# Fitting a helical minibinder to a Deinococcus GAF domain

How do you cover a broad, greasy patch of protein while accommodating the charges around its rim? That is the problem posed by this GAF domain-containing protein from Deinococcus sp. 14RED07, where leucines, valines and phenylalanines lie beside acidic side chains and an arginine.

Target sequence: MSADFMPPIDPSADQRRLEVLASYRILDTPAEAAFNRLAHLSADVFDVPLAAVTFMTQDEQWFKACVGAELQVNARSGSFCQALFEVGAPDVLVVPDTLADDRFKDFAVVSGFPFLRFYAGAPLVSPEGVRIGTLCLYDVV

Starting binder, 70 residues in three helices: SNNELLRQVVEAVMRIVKKLFDDPYVKYIKKKISKSVRKRKKVDDDEDVDFEEIIEVVKKEFEEVLEEFE

Folding the sequences together gives this model.
Amino acid sequence: MSADFMPPIDPSADQRRLEVLASYRILDTPAEAAFNRLAHLSADVFDVPLAAVTFMTQDEQWFKACVGAELQVNARSGSFCQALFEVGAPDVLVVPDTLADDRFKDFAVVSGFPFLRFYAGAPLVSPEGVRIGTLCLYDVV
Amino acid sequence: SNNELLRQVVEAVMRIVKKLFDDPYVKYIKKKISKSVRKRKKVDDDEDVDFEEIIEVVKKEFEEVLEEFE
Repeated sequence: MSADFMPPIDPSADQRRLEVLASYRILDTPAEAAFNRLAHLSADVFDVPLAAVTFMTQDEQWFKACVGAELQVNARSGSFCQALFEVGAPDVLVVPDTLADDRFKDFAVVSGFPFLRFYAGAPLVSPEGVRIGTLCLYDVV
Repeated sequence: SNNELLRQVVEAVMRIVKKLFDDPYVKYIKKKISKSVRKRKKVDDDEDVDFEEIIEVVKKEFEEVLEEFE
């Protein structure tokens, strides 16, 4: 059997993940100083122009905090971090060169402004071991 | 609670830091974080900062933010 009979997302695991995410009641809440401080410190420590704390819904990457851009929502299908929610996802996603990565080289943010060239992200993991969001770092070089 | 979510963020940061020292393709960002840590420790630009020092400095900085909001 070729791998094309296995979906990149396990639907029952994703439904469980969405239930856990919903239990935090974090989505669509106002900006909070604590998350902004962590995003700012991340950008500073890693010396990158963009950092974000995000949560992944069924179809969207929702931004709880974002440094370096004014983003509230991105489509899940247009996000680097969607790879952290797929079957076989790594513990940390590092994309050292977006132009050299067939998954991402044709994304609008890579082929056009702001010409993102680097991504590193790690999942936010609940005590149950469920991935509900991502700490994201982006660079243009 | 939000305190747990904030801790999840700090744990994610620490996973990225540890990954940077395991991945040969991220030498650029590894160099940037080492430079940032040297600045925070207020040591000379040419002083080596090893992996354990980087972990310690980054963890301390992020834990101080958590304490501020707990």

Every structure and outcome here comes from a prediction, and none from a bench experiment. All substitutions are in the binder. Each mutant is built on the current lead and replaces it only by ranking higher.

## The central patch and its rim

Q: What comes of leucine in place of Ile33 and glutamate in place of Phe62?

A: The mutant ranks far lower. Leu33 keeps isoleucine's contacts with the target's Val45 and Phe46. Phe62 covered the target's Leu38, Leu41 and Ser42, whereas glutamate hydrogen-bonds to Ser42 but lets go of Leu38. A charge on this greasy surface is the likelier culprit.

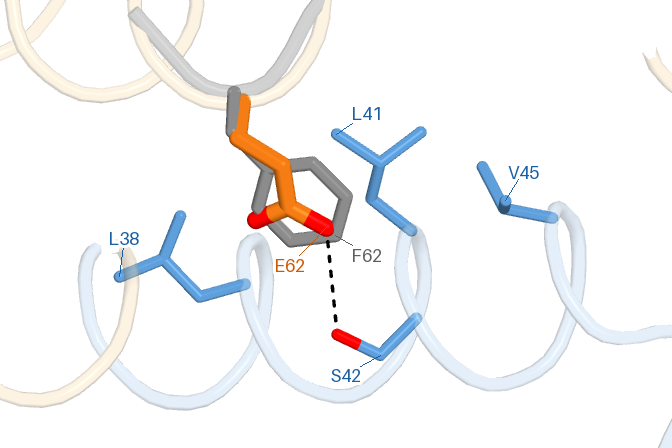
Glutamate in place of Phe62 near the target's Leu38, Leu41 and Ser42, with the old side chain gray, the new one orange and target residues blue. Each close-up shows one of several predicted models, with close polar atoms joined by dashes; the text goes by what most predictions agree on, which may be fewer bonds.

Q: How about valine in place of Ile16, isoleucine in place of Lys19 and serine in place of Phe62?

A: This is a predicted loss. Ile16 reached the target's Phe46, Ala120, Gly121, Ala122 and Leu137, but valine keeps only Phe46. Ile19 holds the target's Val92 without Val94, and Ser62 merely grazes Leu38 and Leu41. Thinner packing probably explains the drop.

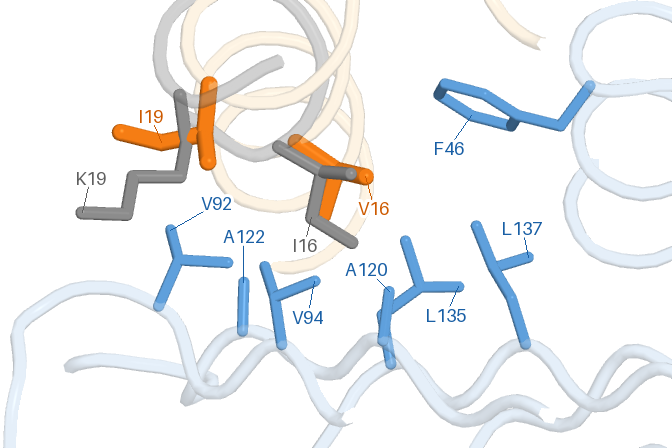
Valine at 16 and isoleucine at 19, with the target's Phe46, Val92, Val94 and Ala122.

Q: And methionine in place of Gln8, with arginine in place of both Ile29 and Lys39?

A: The mutant ranks higher and becomes the current lead. Flexible, nonpolar Met8 trades a hydrogen bond to the target's Tyr24 for packing against it, keeps Leu124 and Val125, and adds Ser126 and Ile132. Arg29 still lies on the target's Phe118 while adding a salt bridge to Asp139 and a hydrogen bond to Val141's backbone. Position 39, previously unengaged, now pairs with the target's Asp44. Any of these could contribute.

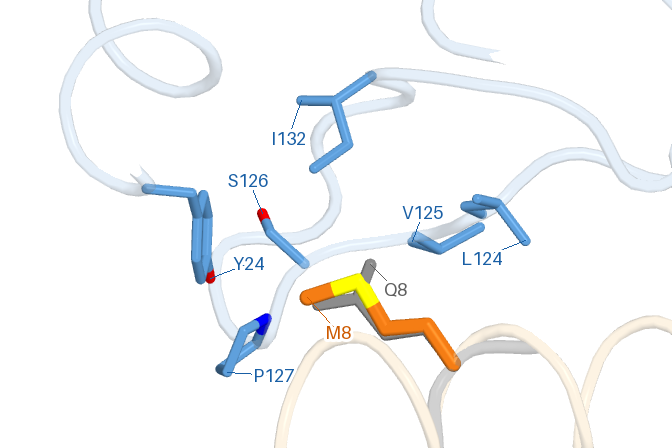
Methionine in place of Gln8 among the target's Tyr24, Leu124, Val125, Ser126 and Ile132.

Q: What follows from leucine in place of Arg15, aspartate in place of Leu20 and valine in place of Arg29?

A: It is expected to be a weaker binder. Leu15 touches the target's Ala122 but cannot make arginine's hydrogen bond to the Pro123 backbone. Asp20 abandons the target's Phe46 and Val94, and Val29 retains Phe118 without the polar links to Asp139 and Val141.

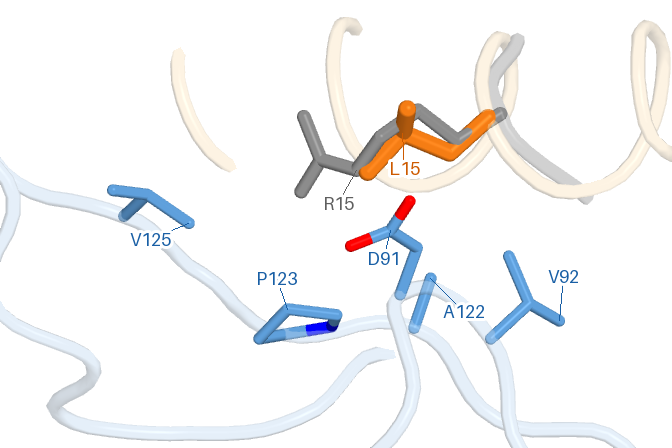
Leucine in place of Arg15 beside the target's Ala122 and Pro123.

## Along the target's Leu38 helix

Q: What about tyrosine in place of Leu6 and isoleucine in place of Val65?

A: The ranking is essentially unchanged. Tyr6 preserves packing on the target's Ala34, Phe35 and Leu38 and hydrogen-bonds to Glu32. Ile65 extends from the target's Leu38 to Arg37 and Leu41, while the binder's Val10 loses Leu38. Extra contacts need not mean a better design.

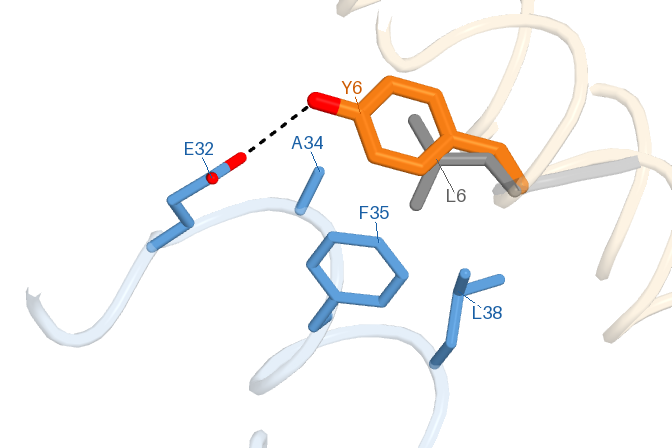
Tyrosine in place of Leu6 with the target's Glu32, Ala34, Phe35 and Leu38.

Q: Suppose tyrosine in place of Leu6 comes with valine in place of Ile33 and aspartate in place of Glu67?

A: The mutant is about level with the current lead. Tyr6 again bonds to the target's Glu32, Val33 keeps Phe46, and position 67 makes no lasting contact either way. The essential packing seems preserved.

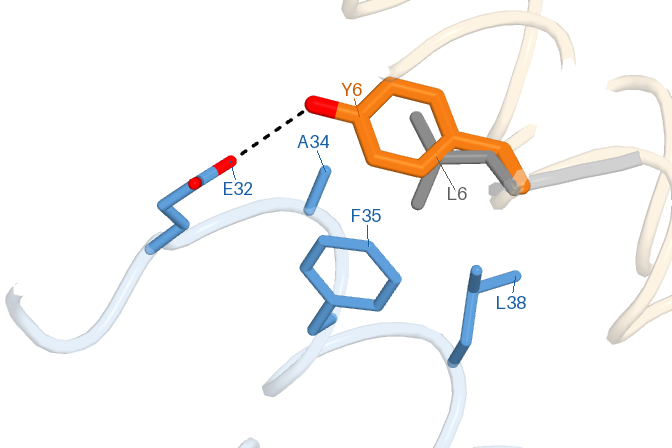
Tyrosine at 6 in this mutant, near the target's Glu32, Phe35 and Leu38.

Q: How does the binder fare with lysine in place of Arg39, asparagine in place of Arg40 and tyrosine in place of Phe62?

A: It is inferior by the score. Both arginines formed salt bridges with the target's Asp44, which Lys39 only brushes and Asn40 misses. Tyr62 keeps the target's Leu38 and Leu41 and hydrogen-bonds to Ser42, so the lost charge pairing looks more suspect.

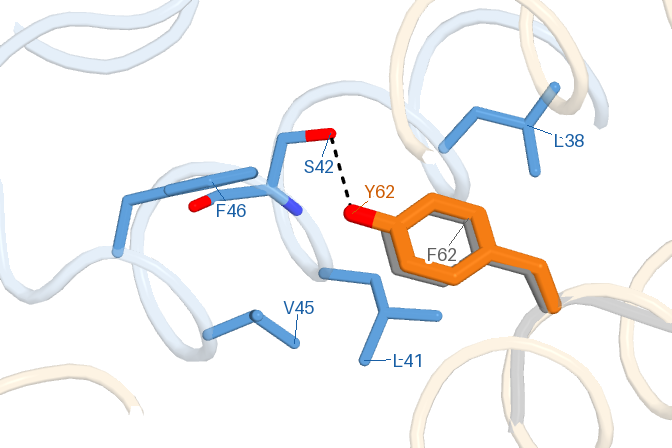
Tyrosine in place of Phe62 by the target's Leu38, Leu41 and Ser42.

Q: What about isoleucine in place of Val10, tryptophan in place of Arg15 and valine in place of Phe62?

A: The predicted loss is large. Ile10 stays on the target's Leu38, but Trp15 exchanges the Pro123 backbone bond for packing on Val92. Val62 is apparently too short to cover the target's Leu38 and Leu41. Either loss could matter.

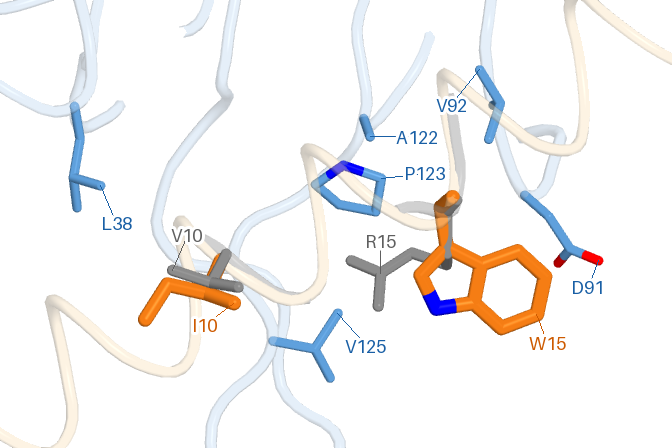
Tryptophan at 15 and isoleucine at 10, with the target's Leu38, Val92 and Pro123.

## The target's strands and adjoining loops

Q: What happens with valine in place of Ile16, arginine in place of Lys19 and tyrosine in place of Arg29?

A: The mutant holds roughly the same rank. Val16 shrinks its footprint to the target's Phe46 and Ala122, while Arg19 keeps Val92 and Val94. Tyr29 retains the target's Phe118, adds Val48 and swaps the Asp139 salt bridge for a hydrogen bond. Valine at 16 can thus be tolerated, at least in this company.

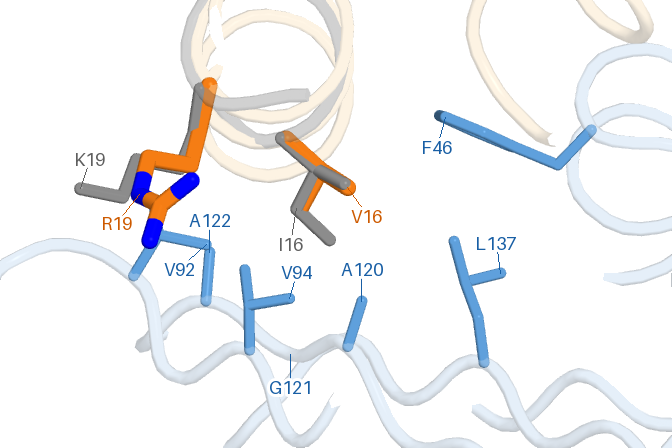
Valine at 16 and arginine at 19, with the target's Phe46, Val92, Val94 and Ala122.

Q: And phenylalanine in place of Met8, histidine in place of Asp23 and threonine in place of Ser36?

A: A much weaker binder is expected. The pose shifts, with Phe8 dropping the target's Leu124 for Pro127. His23 settles on the target's Val94, and Thr36 still bonds to Asp44 but leaves Val45. The binder's Asn2 and Glu4 lose their hydrogen bonds to the target's Glu32 and Tyr24. A rigid ring may fit poorly where methionine could bend.

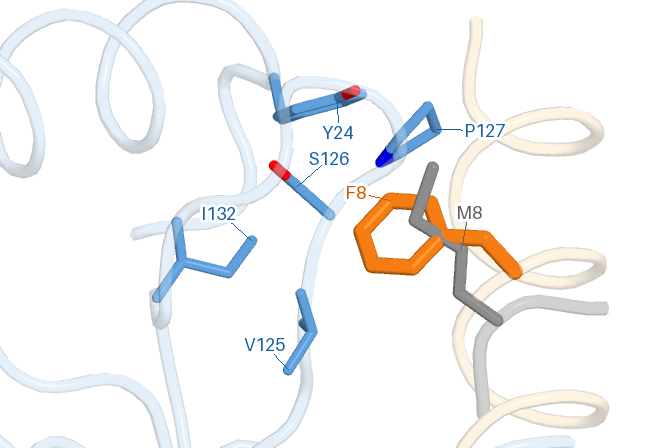
Phenylalanine in place of Met8 near the target's Tyr24, Val125 and Pro127, with the old binder overlaid on the new pose.

Q: What of arginine in place of both Ala12 and Glu68, plus isoleucine in place of Phe69?

A: This ranks far below the current lead. Ala12 nestled against the target's Ala122 and Leu135; bulky arginine moves to Leu124 and Val125 and bonds to the Pro123 backbone, which the binder's Arg15 releases. Reversing the charge at 68 breaks the salt bridge to the target's Arg37. Ile69 scarcely reaches the target's Ala34, where phenylalanine covered Ala33, Ala34 and Arg37.

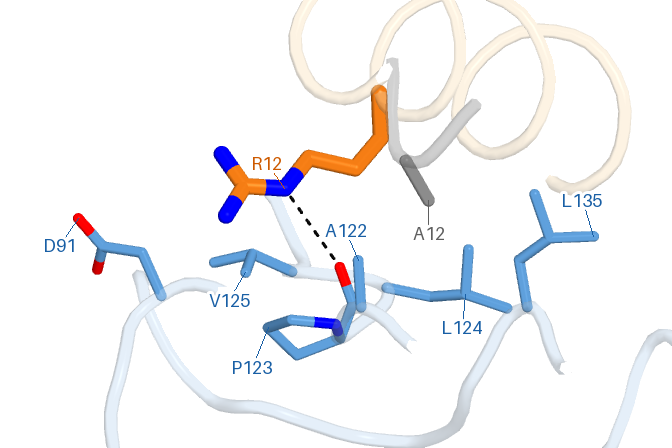
Arginine in place of Ala12 among the target's Ala122, Pro123, Leu124 and Leu135.

Q: How about phenylalanine in place of Val9, alanine in place of Val10 and lysine in place of Ile16?

A: The result is a large predicted loss. No reliable binding arrangement emerges, so new contacts cannot be read. Val9 sat against the target's Leu38, Val53 and Leu124, Val10 against Leu38, and Ile16 between Phe46 and the strands. Crowding at 9 and a buried charge at 16 are plausible causes.

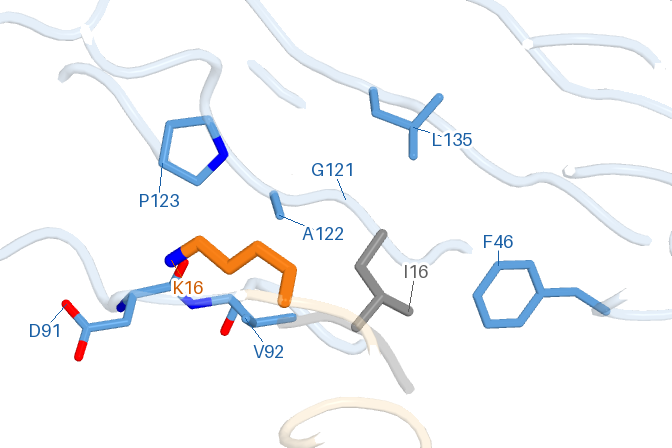
Lysine in place of Ile16 near the target's Phe46, Gly121 and Ala122, with the mutant overlaid on the earlier pose.

Q: What comes of arginine in place of Tyr25 and tyrosine in place of Val26?

A: The mutant is superior by the score and takes over as the current lead. In this binder loop, Tyr25 only skimmed the target's Pro96, and Arg25 has no steady partner. Val26 touched just Pro96, whereas Tyr26 spans the target's Val94 and Pro96. That broader nonpolar cover may explain the gain, though neither substitution is tested alone.

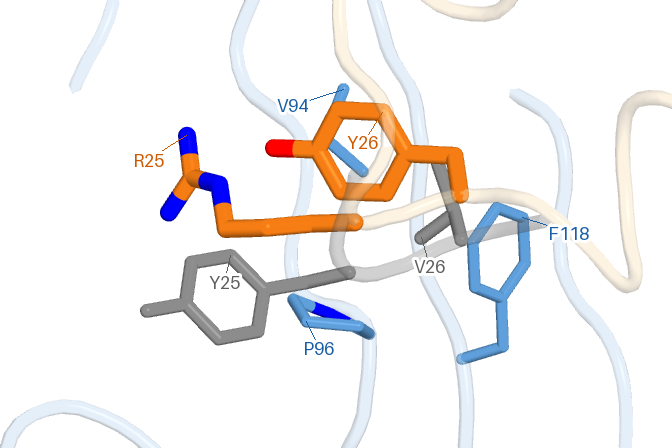
Arginine at 25 and tyrosine at 26, with the target's Val94, Pro96 and Phe118.

Q: And isoleucine in place of Leu6, tryptophan in place of Arg29 and arginine in place of Phe69?

A: Its rank falls sharply. Ile6 loses the target's Ala34, and Trp29 packs on Pro96 and Phe118 but forfeits the bonds to Asp139 and Val141. Arg69 pairs with the target's Glu32 while uncovering Ala33 and Arg37. The new salt bridge apparently cannot offset these losses.

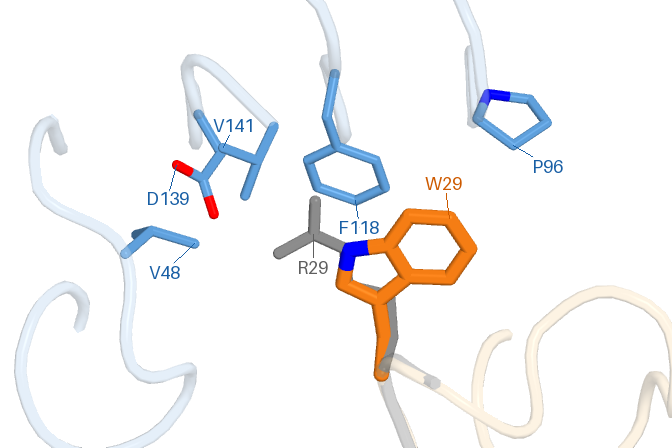
Tryptophan in place of Arg29 with the target's Pro96, Phe118, Asp139 and Val141.

## Around the target's Phe46 and Tyr24

Q: What about phenylalanine in place of Leu20, with tyrosine in place of both Lys30 and Phe62?

A: There is no clear predicted gain or loss. Phe20 keeps the target's Phe46 and Val94 and adds Phe118 and Ala120, though the binder's Ile16 loses Ala120. Position 30 remains unengaged. Tyr62 preserves the ring's packing and hydrogen-bonds to the target's Ser42, suggesting either aromatic can serve.

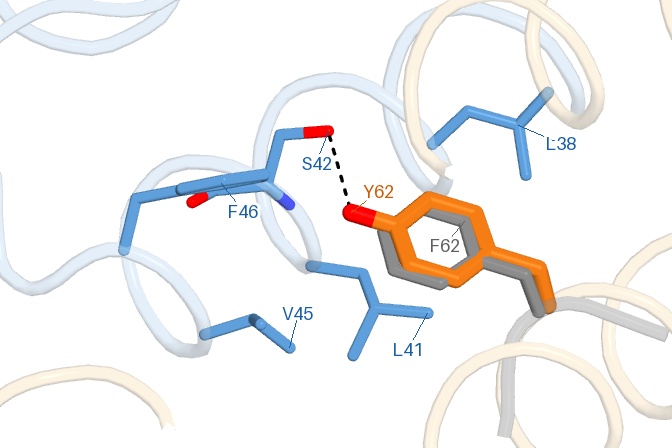
Tyrosine at 62 beside the target's Leu38, Leu41, Ser42 and Val45.

Q: What follows from methionine in place of both Glu4 and Lys19, and tryptophan in place of Glu61?

A: The ranking stays about where it was. Met4 keeps packing on the target's Tyr24 and Pro127 without glutamate's hydrogen bond, and Met19 stays on Val92. Trp61 reaches the target's Val45, where glutamate only grazed Leu41. More grease at these edges brings no evident benefit.

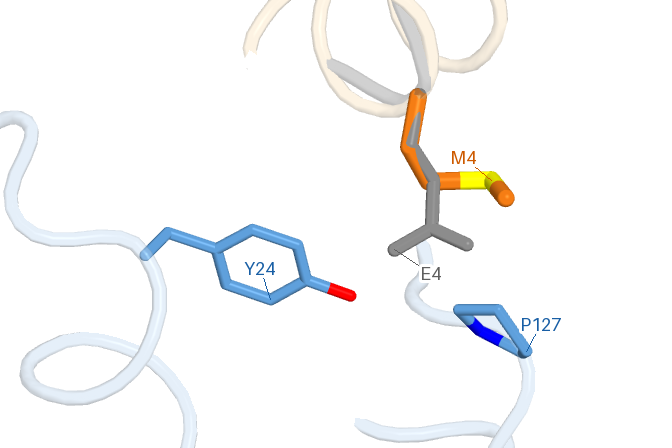
Methionine in place of Glu4 against the target's Tyr24 and Pro127.

Q: How about arginine in place of Lys32 and isoleucine in place of Val65?

A: It ranks on a par with the current lead. Lysine simply rested on the target's Asp47, while arginine bonds to its backbone and forms salt bridges with Asp47 and Asp139. Ile65 again adds the target's Arg37 and Leu41 as the binder's Val10 loses Leu38. The contacts do not explain the lack of gain.

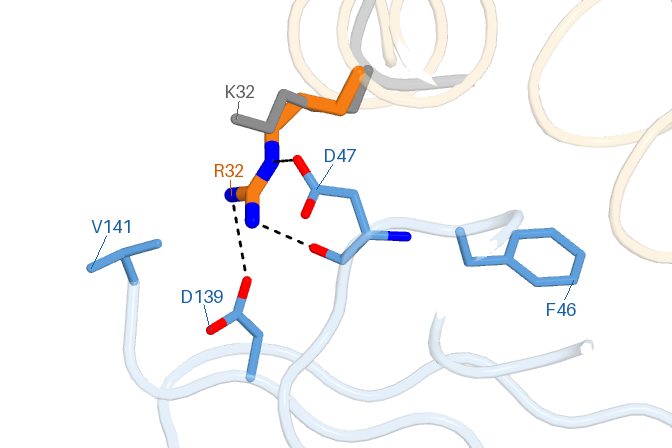
Arginine in place of Lys32 near the target's Asp47 and Asp139.

Q: And arginine in place of Leu5, tyrosine in place of Val9 and tryptophan in place of Val13?

A: This mutant is expected to bind more weakly. Arg5 pairs with the target's Glu32 and keeps Phe35, but surrenders Tyr24, Ile26 and Phe55. Tyr9 and Trp13 both hydrogen-bond to the target's Ser42, with Tyr9 leaving Leu124. Nearby binder residues Asn2, Glu4 and Leu6 also lose contacts, hinting that the extra bulk unseats helix 1.

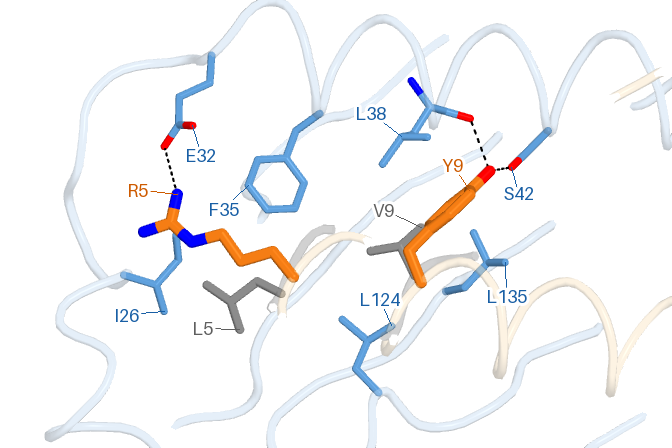
Arginine at 5 and tyrosine at 9, with the target's Glu32, Phe35, Leu38 and Ser42.

Q: What about phenylalanine in place of Leu20 and valine in place of Phe62?

A: The pair ranks lower. Phe20 again spreads onto the target's Phe118 and Ala120, while Val62 hardly meets Leu38 and Leu41. Since Phe20 was tolerated alongside Tyr62, the missing ring at 62 is the probable cause.

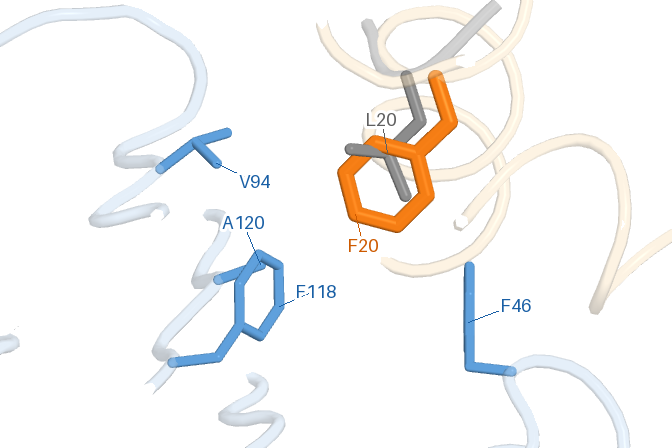
Phenylalanine in place of Leu20 with the target's Phe46, Val94, Phe118 and Ala120.

## What this target wants

The best design carries Met8, Arg25, Tyr26, Arg29 and Arg39. It ranks higher than the start, and its interface is predicted with confidence.

Final sequence: SNNELLRMVVEAVMRIVKKLFDDPRYKYRKKKISKSVRRRKKVDDDEDVDFEEIIEVVKKEFEEVLEEFE

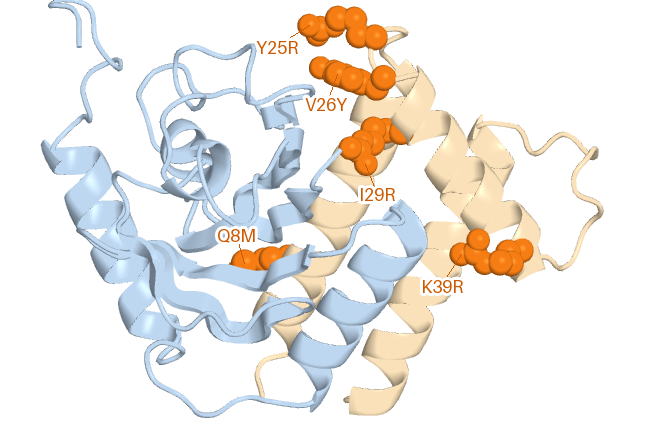
The final complex, with the target pale blue, the binder pale orange and side chains changed from the start as orange spheres.

Because substitutions come in groups, advice on single positions is inference. The predictions favor a nonpolar face on the binder's helix 1, with Leu5, flexible Met8, compact Val9, Ala12 and Val13, and aliphatic Ile16. On helix 3 they favor rings: phenylalanine or tyrosine at 62 over the target's Leu38 and Leu41, and phenylalanine at 69 over its Ala33, Ala34 and Arg37. In the binder's loop, they favor Tyr26 across the target's Val94 and Pro96.

At the rim, they favor Arg15 for the target's Pro123 backbone, arginine or tyrosine at 29 for its Asp139, arginines at 39 and 40 for its Asp44, and Glu68 for its Arg37. They disfavor charges at binder positions 5, 16, 20 and 62, bulk at 9, 12 and 13, and giving up the rings at 62 and 69, even for a new polar bond.